The binder covers a patch of ribosomal protein L30, from the 50S subunit of Candidatus Woesearchaeota, where a loop bearing two phenylalanines lies among polar loops and charged helices. All structures and changes in binding described here come from computation, with nothing measured.

Target sequence: MADGEDQIAEIKKNLKEDKIVIGTKEVMRELQKGGLSKIFFASNPSAKTEGDISSYARVIGCPTEKLAIPNDELGTVCKKQFFISVVGIKK

Starting binder, 90 residues: SLSKKEKKRMLKTLSELVPSLVNDDYNMSEERFVDYMKRKHGFTEEEAKIAYKVREKAYEKRQEILEENPDISDEELKERLIEFLRELLR

Predicted structure:
Amino acid sequence: MADGEDQIAEIKKNLKEDKIVIGTKEVMRELQKGGLSKIFFASNPSAKTEGDISSYARVIGCPTEKLAIPNDELGTVCKKQFFISVVGIKK
Amino acid sequence: SLSKKEKKRMLKTLSELVPSLVNDDYNMSEERFVDYMKRKHGFTEEEAKIAYKVREKAYEKRQEILEENPDISDEELKERLIEFLRELLR
């Protein structure tokens, strides 16, 4: 919670710097290249999305965190008109 | 039960959400989806519930397409889902 505001601020900062990767497929692609320093999940990712990304992130050593906000609100934070269950921060 | 105008608005709005289906970023309860459509897009509750059911059908179509062609490109999957929505809301 205290950390929910900090997490959102981190996402907004990196979005402004064009360092945010959006969506399950793009996050998995960048994670597989070793290009991500951190991953954030919305509060409600599908079990498949969360499981697949968390498993690979564990192998690579990329930290993951889960936000308190759901995928529609994360979409709004990222200024998109669609839902976003996962974002990554580029190295 | 949807008017022609309502179908056009629903097609536009749901097509904007198709990237969520393509990216596997679609998980949401009916209650939250209905609230989202009412708050962000001005749907009535009845319209939003219909939109949820249409979205469920689009998700089922997504699964069918991926079973047939697991290597389909994101762009082709998006176009097929938009065409599916267009036909469904014809």

Each candidate is built on the reference, the best design so far, and compared with it. Target residues are identified as such; all others belong to the binder.

## Candidate 1: Asn27Leu

Asn27, in the loop after helix 1, lies against the target's Ser46. Its backbone hydrogen-bonds to target Asn44 and Asn71, and its side chain to the Asn44 backbone. Asn27Leu has essentially no effect on predicted binding, and the reference stands. Leucine gives up the side-chain bond but keeps the other contacts, suggesting that this bond is dispensable.

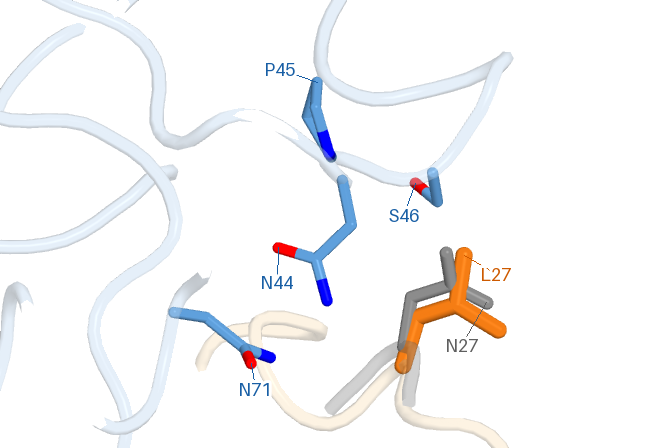
Asn27Leu beside target Asn44, Pro45, Ser46 and Asn71, with the old side chain gray, the new one orange and target residues blue. The close-ups each come from a single predicted structure, whose polar contacts are dashed; the text goes by what most predictions agree on, which may be fewer bonds.

## Candidate 2: Glu16Ala

Glu16, in helix 1, only grazes the target's Gln81 and Phe82. The modelled interaction of the Glu16Ala variant gains strength, making it the new reference. Alanine touches the same residues just as lightly, so contacts do not explain the gain. It may help by favoring the helix or removing an unpaired charge.

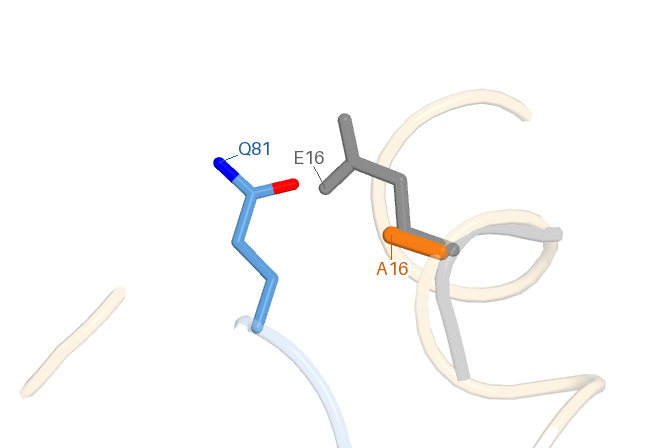
Glu16Ala beside target Gln81.

## Candidate 3: Pro19Ile/Asn23Gln/Asn27Gln

In helix 1, Pro19 rests on the target's Phe82 and the Asn23 backbone bonds to target Thr24, while loop residue Asn27 holds target Asn44, Ser46 and Asn71. Pro19Ile/Asn23Gln/Asn27Gln is predicted to leave the binder binding less tightly and is dropped. Ile19 still meets Phe82, Gln23 reaches target Gly23 and the Thr24 backbone, and Gln27 lacks the side-chain bond to Asn44. The loss cannot be assigned to one swap.

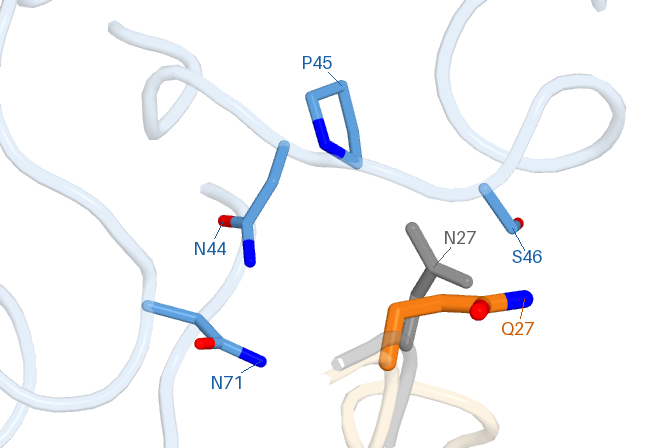
Asn27Gln with target Asn44, Pro45, Ser46 and Asn71.

## Candidate 4: Arg32Leu/Arg39Asn/Asp74Lys

All three original residues form salt bridges: Arg32 of helix 2 with target Asp72 and Glu73, Arg39 of the same helix with Asp72, and Asp74 of helix 4 with target Lys25. The variant's predicted affinity falls sharply, and it is discarded. No reliable bound arrangement emerges. Removing two positive charges from an acidic patch while setting lysine against lysine probably spoils the charge match.

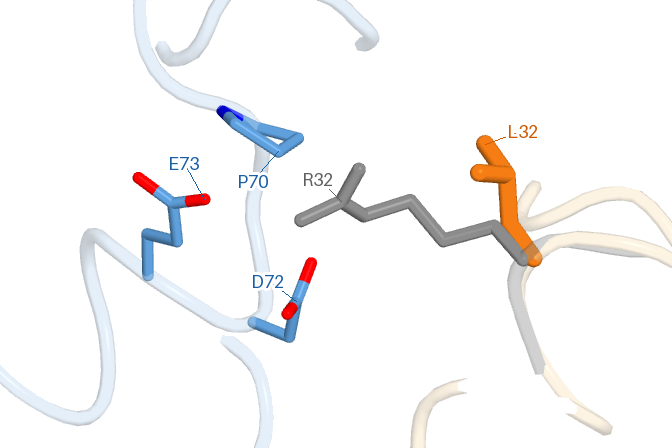
Arg32Leu, overlaid on the earlier design's pose, with target Pro70, Asp72 and Glu73.

## Candidate 5: Arg32Ser

Besides pairing with the target's Asp72 and Glu73, Arg32 lies along target Pro70. Arg32Ser weakens predicted binding and is not kept. Serine makes no lasting contact, which suggests that the position needs arginine's reach and positive charge.

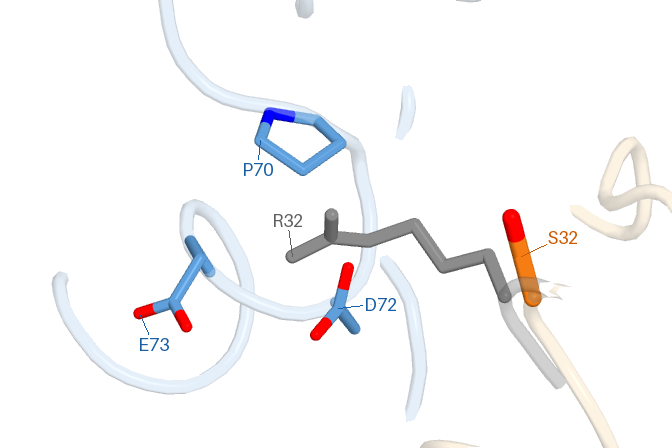
Arg32Ser facing target Pro70, Asp72 and Glu73.

## Candidate 6: Asp25Gln/Phe33Glu

Loop residue Asp25 hydrogen-bonds to the target's Thr24 and Asn71 and nestles against its Ile84 and Ser85. Phe33, in helix 2, presses on target Phe83. The computed interaction loses strength against the reference, which stays. Gln25 adds bonds to target Ser85 and Val86, but Glu33 loses touch with the target. Trading an aromatic partner of Phe83 for a charge may outweigh the new bonds, though neither swap is tested alone.

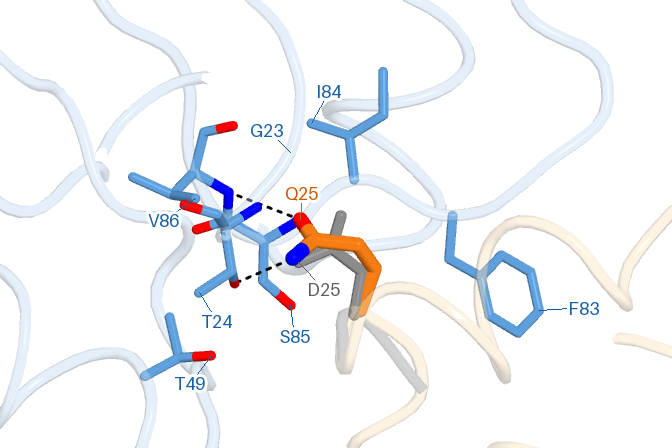
Asp25Gln among target Gly23, Thr24, Thr49 and Phe83 to Val86.

## Candidate 7: Val22Gln

Val22, in helix 1, hydrogen-bonds through its backbone to the target's Lys25. Val22Gln probably leaves the binder holding the target less tightly, so the reference is unchanged. Glutamine merely brushes Lys25 and the bond is gone. The side chain may matter indirectly, by positioning the backbone.

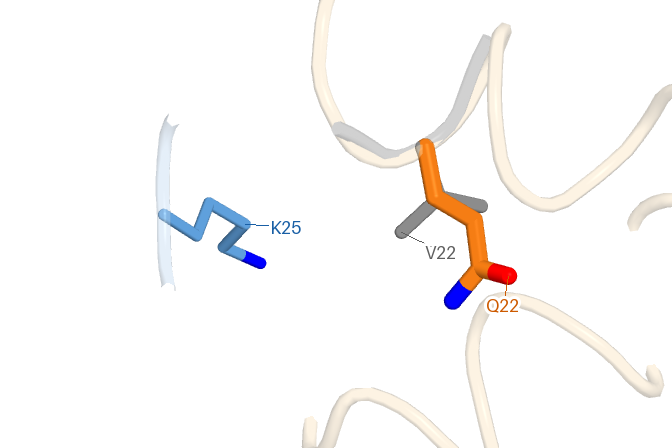
Val22Gln next to target Lys25.

## Candidate 8: Asn27Leu/Phe33Ile

Asn27 contacts the target's Asn44, Ser46 and Asn71, and Phe33 contacts its Phe83. Expected affinity decreases steeply with Asn27Leu/Phe33Ile, and the pair is rejected. The complex cannot be modelled with confidence. Since Asn27Leu alone was tolerated in the starting design, suspicion falls on Phe33Ile: a branched aliphatic group may be a poor substitute for a flat ring.

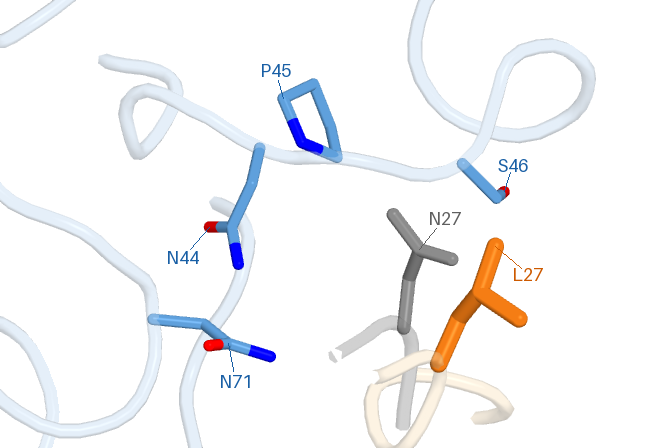
Asn27Leu near target Asn44, Pro45, Ser46 and Asn71.

## Candidate 9: Asp25Glu/Phe33Leu/Leu77Met

Asp25 sits against target Thr24, Ile84 and Ser85, Phe33 meets target Phe83, and Leu77 in helix 4 has no regular target contact. Together the swaps greatly weaken predicted binding, and none is kept. The binder's placement becomes uncertain. This fits a need for the ring at position 33, although the longer acid at 25 or the methionine could contribute.

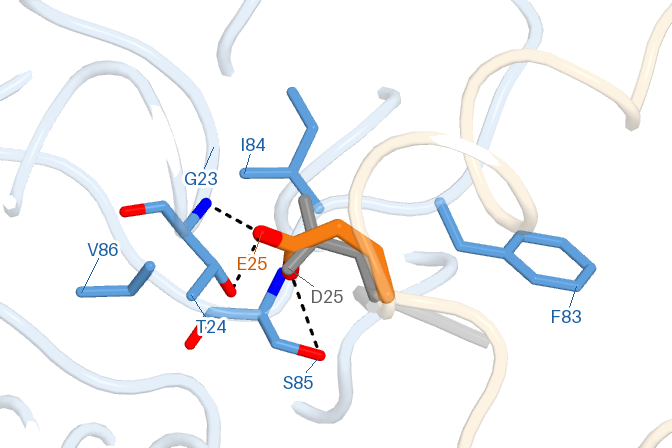
Asp25Glu with target Gly23, Thr24 and Phe83 to Val86.

## Candidate 10: Lys40His

Lys40, in helix 2, just skims the target's Thr76. The Lys40His variant's modelled interaction is weaker than that of the reference, which remains. Histidine skims Thr76 too, so direct contacts offer no explanation. Losing positive charge near the target's acidic helix is one possibility.

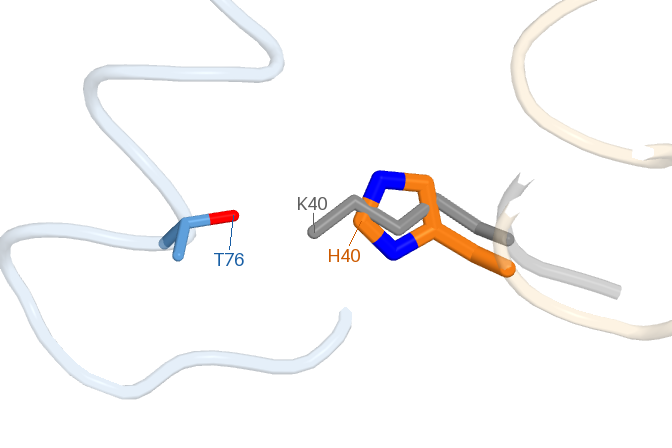
Lys40His near target Thr76.

## Candidate 11: Leu17Phe/Arg39Lys/Leu77Asp

Leu17, in helix 1, touches both target Phe82 and Phe83. Arg39 pairs with target Asp72, while Leu77 makes no persistent target contact. The trio is predicted to leave the binder binding far less tightly and is set aside. Phe17 touches only Phe83, Ser20 stops packing on that ring, and Lys39 misses the salt bridge despite its charge. Asp77, also without a target partner, may disturb the fold. Any of these could contribute.

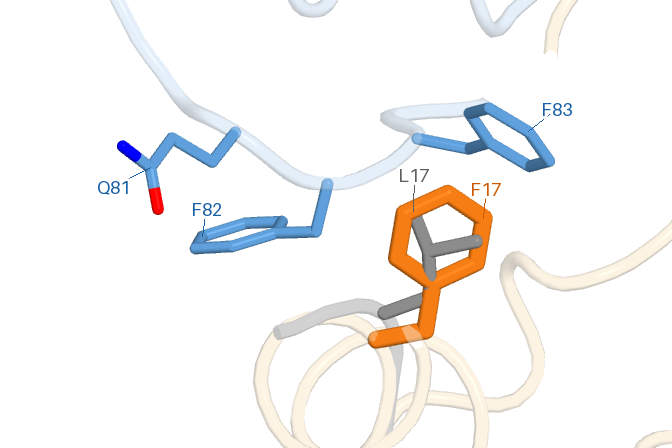
Leu17Phe beside target Gln81, Phe82 and Phe83.

## Candidate 12: Thr13Pro/Asn23Gln/Asp24Gly

Thr13, in helix 1, has no stable target contact. The Asn23 backbone bonds to target Thr24, and loop residue Asp24 bonds to target Thr49 through both backbone and side chain. Predicted affinity increases, and this variant becomes the reference.

Gln23 now lies on target Gly23 and Lys25 and bonds to the backbones of Thr24, Lys25 and Glu26. Gly24 retains only light contact, and Pro13 makes none. The longer amide is a plausible source of the gain, perhaps helped by glycine's flexibility, but it is not isolated and also appeared in the weaker candidate 3.

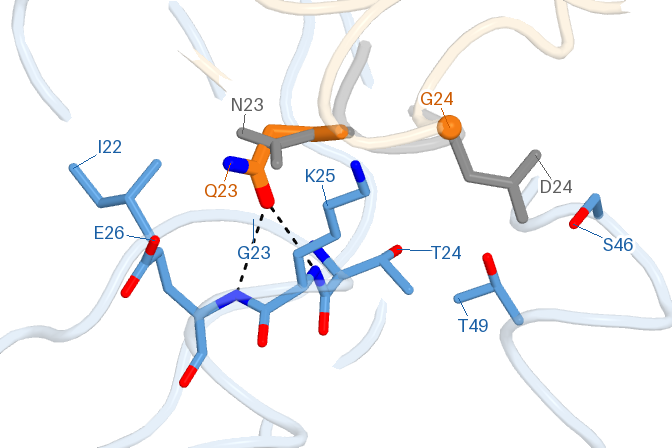
Asn23Gln/Asp24Gly with target Ile22 to Glu26, Ser46 and Thr49.

## Candidate 13: Met28Thr

Met28, in the loop, lies against the target's Asp72 and Phe83. Met28Thr improves predicted binding and is carried forward. Threonine keeps only the Phe83 contact. Elsewhere, the Val22 backbone bonds to target Lys25, and Arg55 leaves Phe83. A smaller side chain may let the loop settle while sparing Asp72 a greasy neighbor.

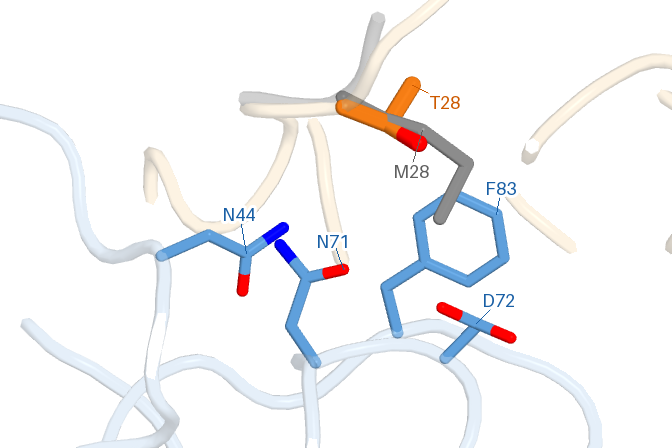
Met28Thr among target Asn44, Asn71, Asp72 and Phe83.

## Candidate 14: Leu77Val

In the current reference, Leu77 lightly touches the target's Lys25. The computed interaction of the Leu77Val variant loses a great deal of strength, so leucine stays. Valine makes no lasting contact, and the bond from Val22 to Lys25 disappears. So large a loss from so marginal a contact suggests that leucine supports the binder's own packing.

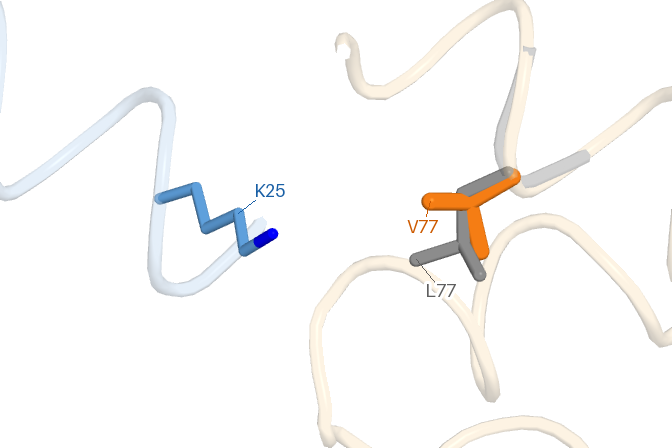
Leu77Val near target Lys25.

## Candidate 15: Asn27Gln

Asn27 still bonds to target Asn44 and Asn71 and rests on target Ser46. Asn27Gln probably leaves the binder gripping less tightly and is not adopted. Glutamine loses only the side-chain bond to the Asn44 backbone. Leucine lost that bond at no apparent cost, so the cause may instead be a poor fit of the longer polar side chain.

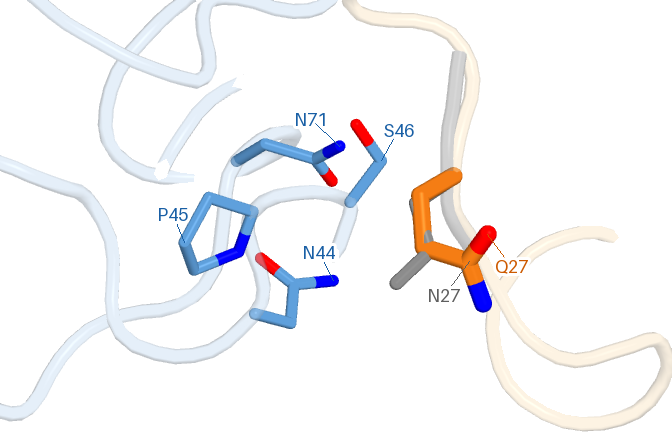
Asn27Gln alongside target Asn44, Pro45, Ser46 and Asn71.

## Candidate 16: Pro19Ile/Asn27Gln

Pro19 rests on target Phe82, and Asn27 sits by target Asn44, Ser46 and Asn71. The variant's expected affinity decreases, and the reference holds. Ile19 keeps Phe82 and Ala16 settles onto target Gln81, but Gln27 retains only its backbone bonds and Gln23 lets go of target Glu26. Asn27Gln, unfavorable by itself, could account for the decline.

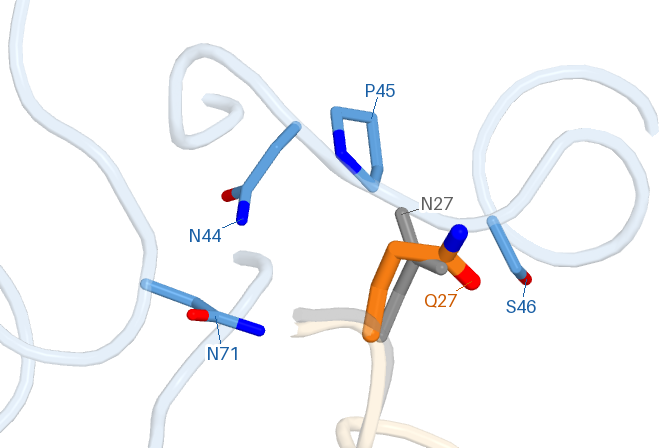
Asn27Gln shown with target Asn44, Pro45, Ser46 and Asn71.

## Candidate 17: Pro19Ile/Asn27Gln/Lys53Glu

The same two swaps, facing target Phe82 and the Asn44 region, are joined by one at Lys53, a helix 3 residue with no regular target contact. The combination severely weakens predicted binding and is dropped. Ile19 stays on Phe82, while Gln27 keeps only its bond to target Asn71. Lys53Glu is the sole difference from candidate 16, yet Glu53 has no target partner either, so the charge reversal presumably acts through the fold or longer-range electrostatics.

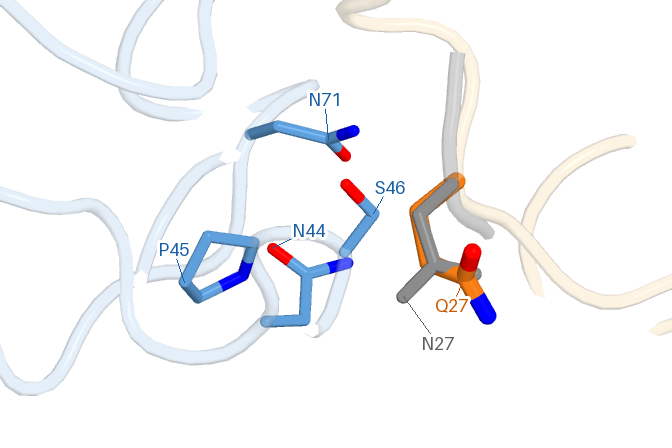
Asn27Gln by target Asn44, Pro45, Ser46 and Asn71.

## Candidate 18: Pro19Ile/Arg55Met

Pro19 lies on the target's Phe82, and Arg55, in helix 3, no longer makes a steady target contact. The modelled interaction gains strength over the reference, and both swaps are kept. Ile19 covers Phe82, Ala16 meets target Gln81, and the Asp25 backbone adds bonds to target Asn71 and Ser85, although Asn27 leaves target Ser46. Met55 stays clear of the target. Isoleucine may suit both the helix and the ring better than proline, but the two swaps cannot be separated.

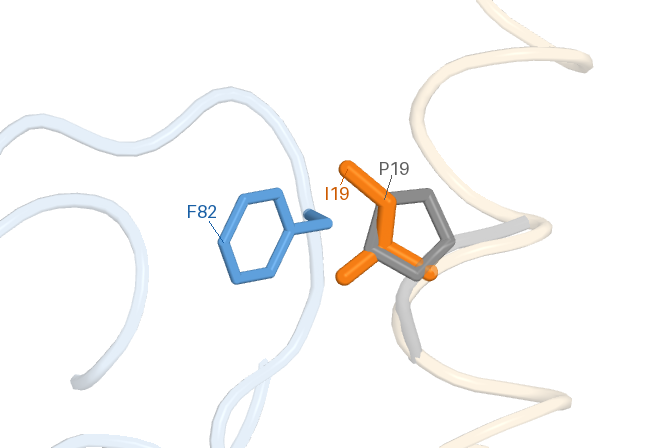
Pro19Ile against target Phe82.

## The resulting design

Candidate 18 is the best overall, carrying Thr13Pro/Glu16Ala/Pro19Ile/Asn23Gln/Asp24Gly/Met28Thr/Arg55Met. Its interface is modelled with confidence, and it is predicted to bind far better than the starting binder.

Final sequence: SLSKKEKKRMLKPLSALVISLVQGDYNTSEERFVDYMKRKHGFTEEEAKIAYKVMEKAYEKRQEILEENPDISDEELKERLIEFLRELLR

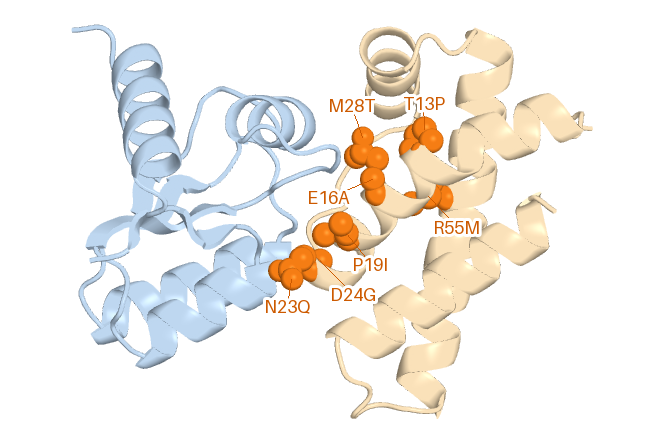
The whole final complex, with the target pale blue, the binder pale orange and side chains that differ from the start as orange spheres.

## What the target wants

The predictions favor a largely nonpolar cradle for target Phe82 and Phe83, formed by Leu17, Ile19, Ser20, Tyr26, Thr28, Phe33 and Tyr36. Small residues do well at 16 and 28. Position 33 seems to need its ring, although it was only changed alongside other swaps.

Next to this cradle, the favored designs offer a hydrogen-bonding stretch: the Val22 backbone to target Lys25, Gln23 to the target backbone from Thr24 to Glu26, Asp25 to target Thr24 and Ser85, and the Asn27 backbone to target Asn44 and Asn71. They also match charges, with long, positive Arg32 and Arg39 at the target's Asp72/Glu73 patch and acidic Asp74 at its Lys25 and Arg29.

The predictions argue against removing these salt bridges, placing glutamine at 22 or 27, or putting histidine at 40. They also disfavor shortening Leu77 and, in the one setting tried, reversing the charge of Lys53, even though those residues have little or no contact with the target.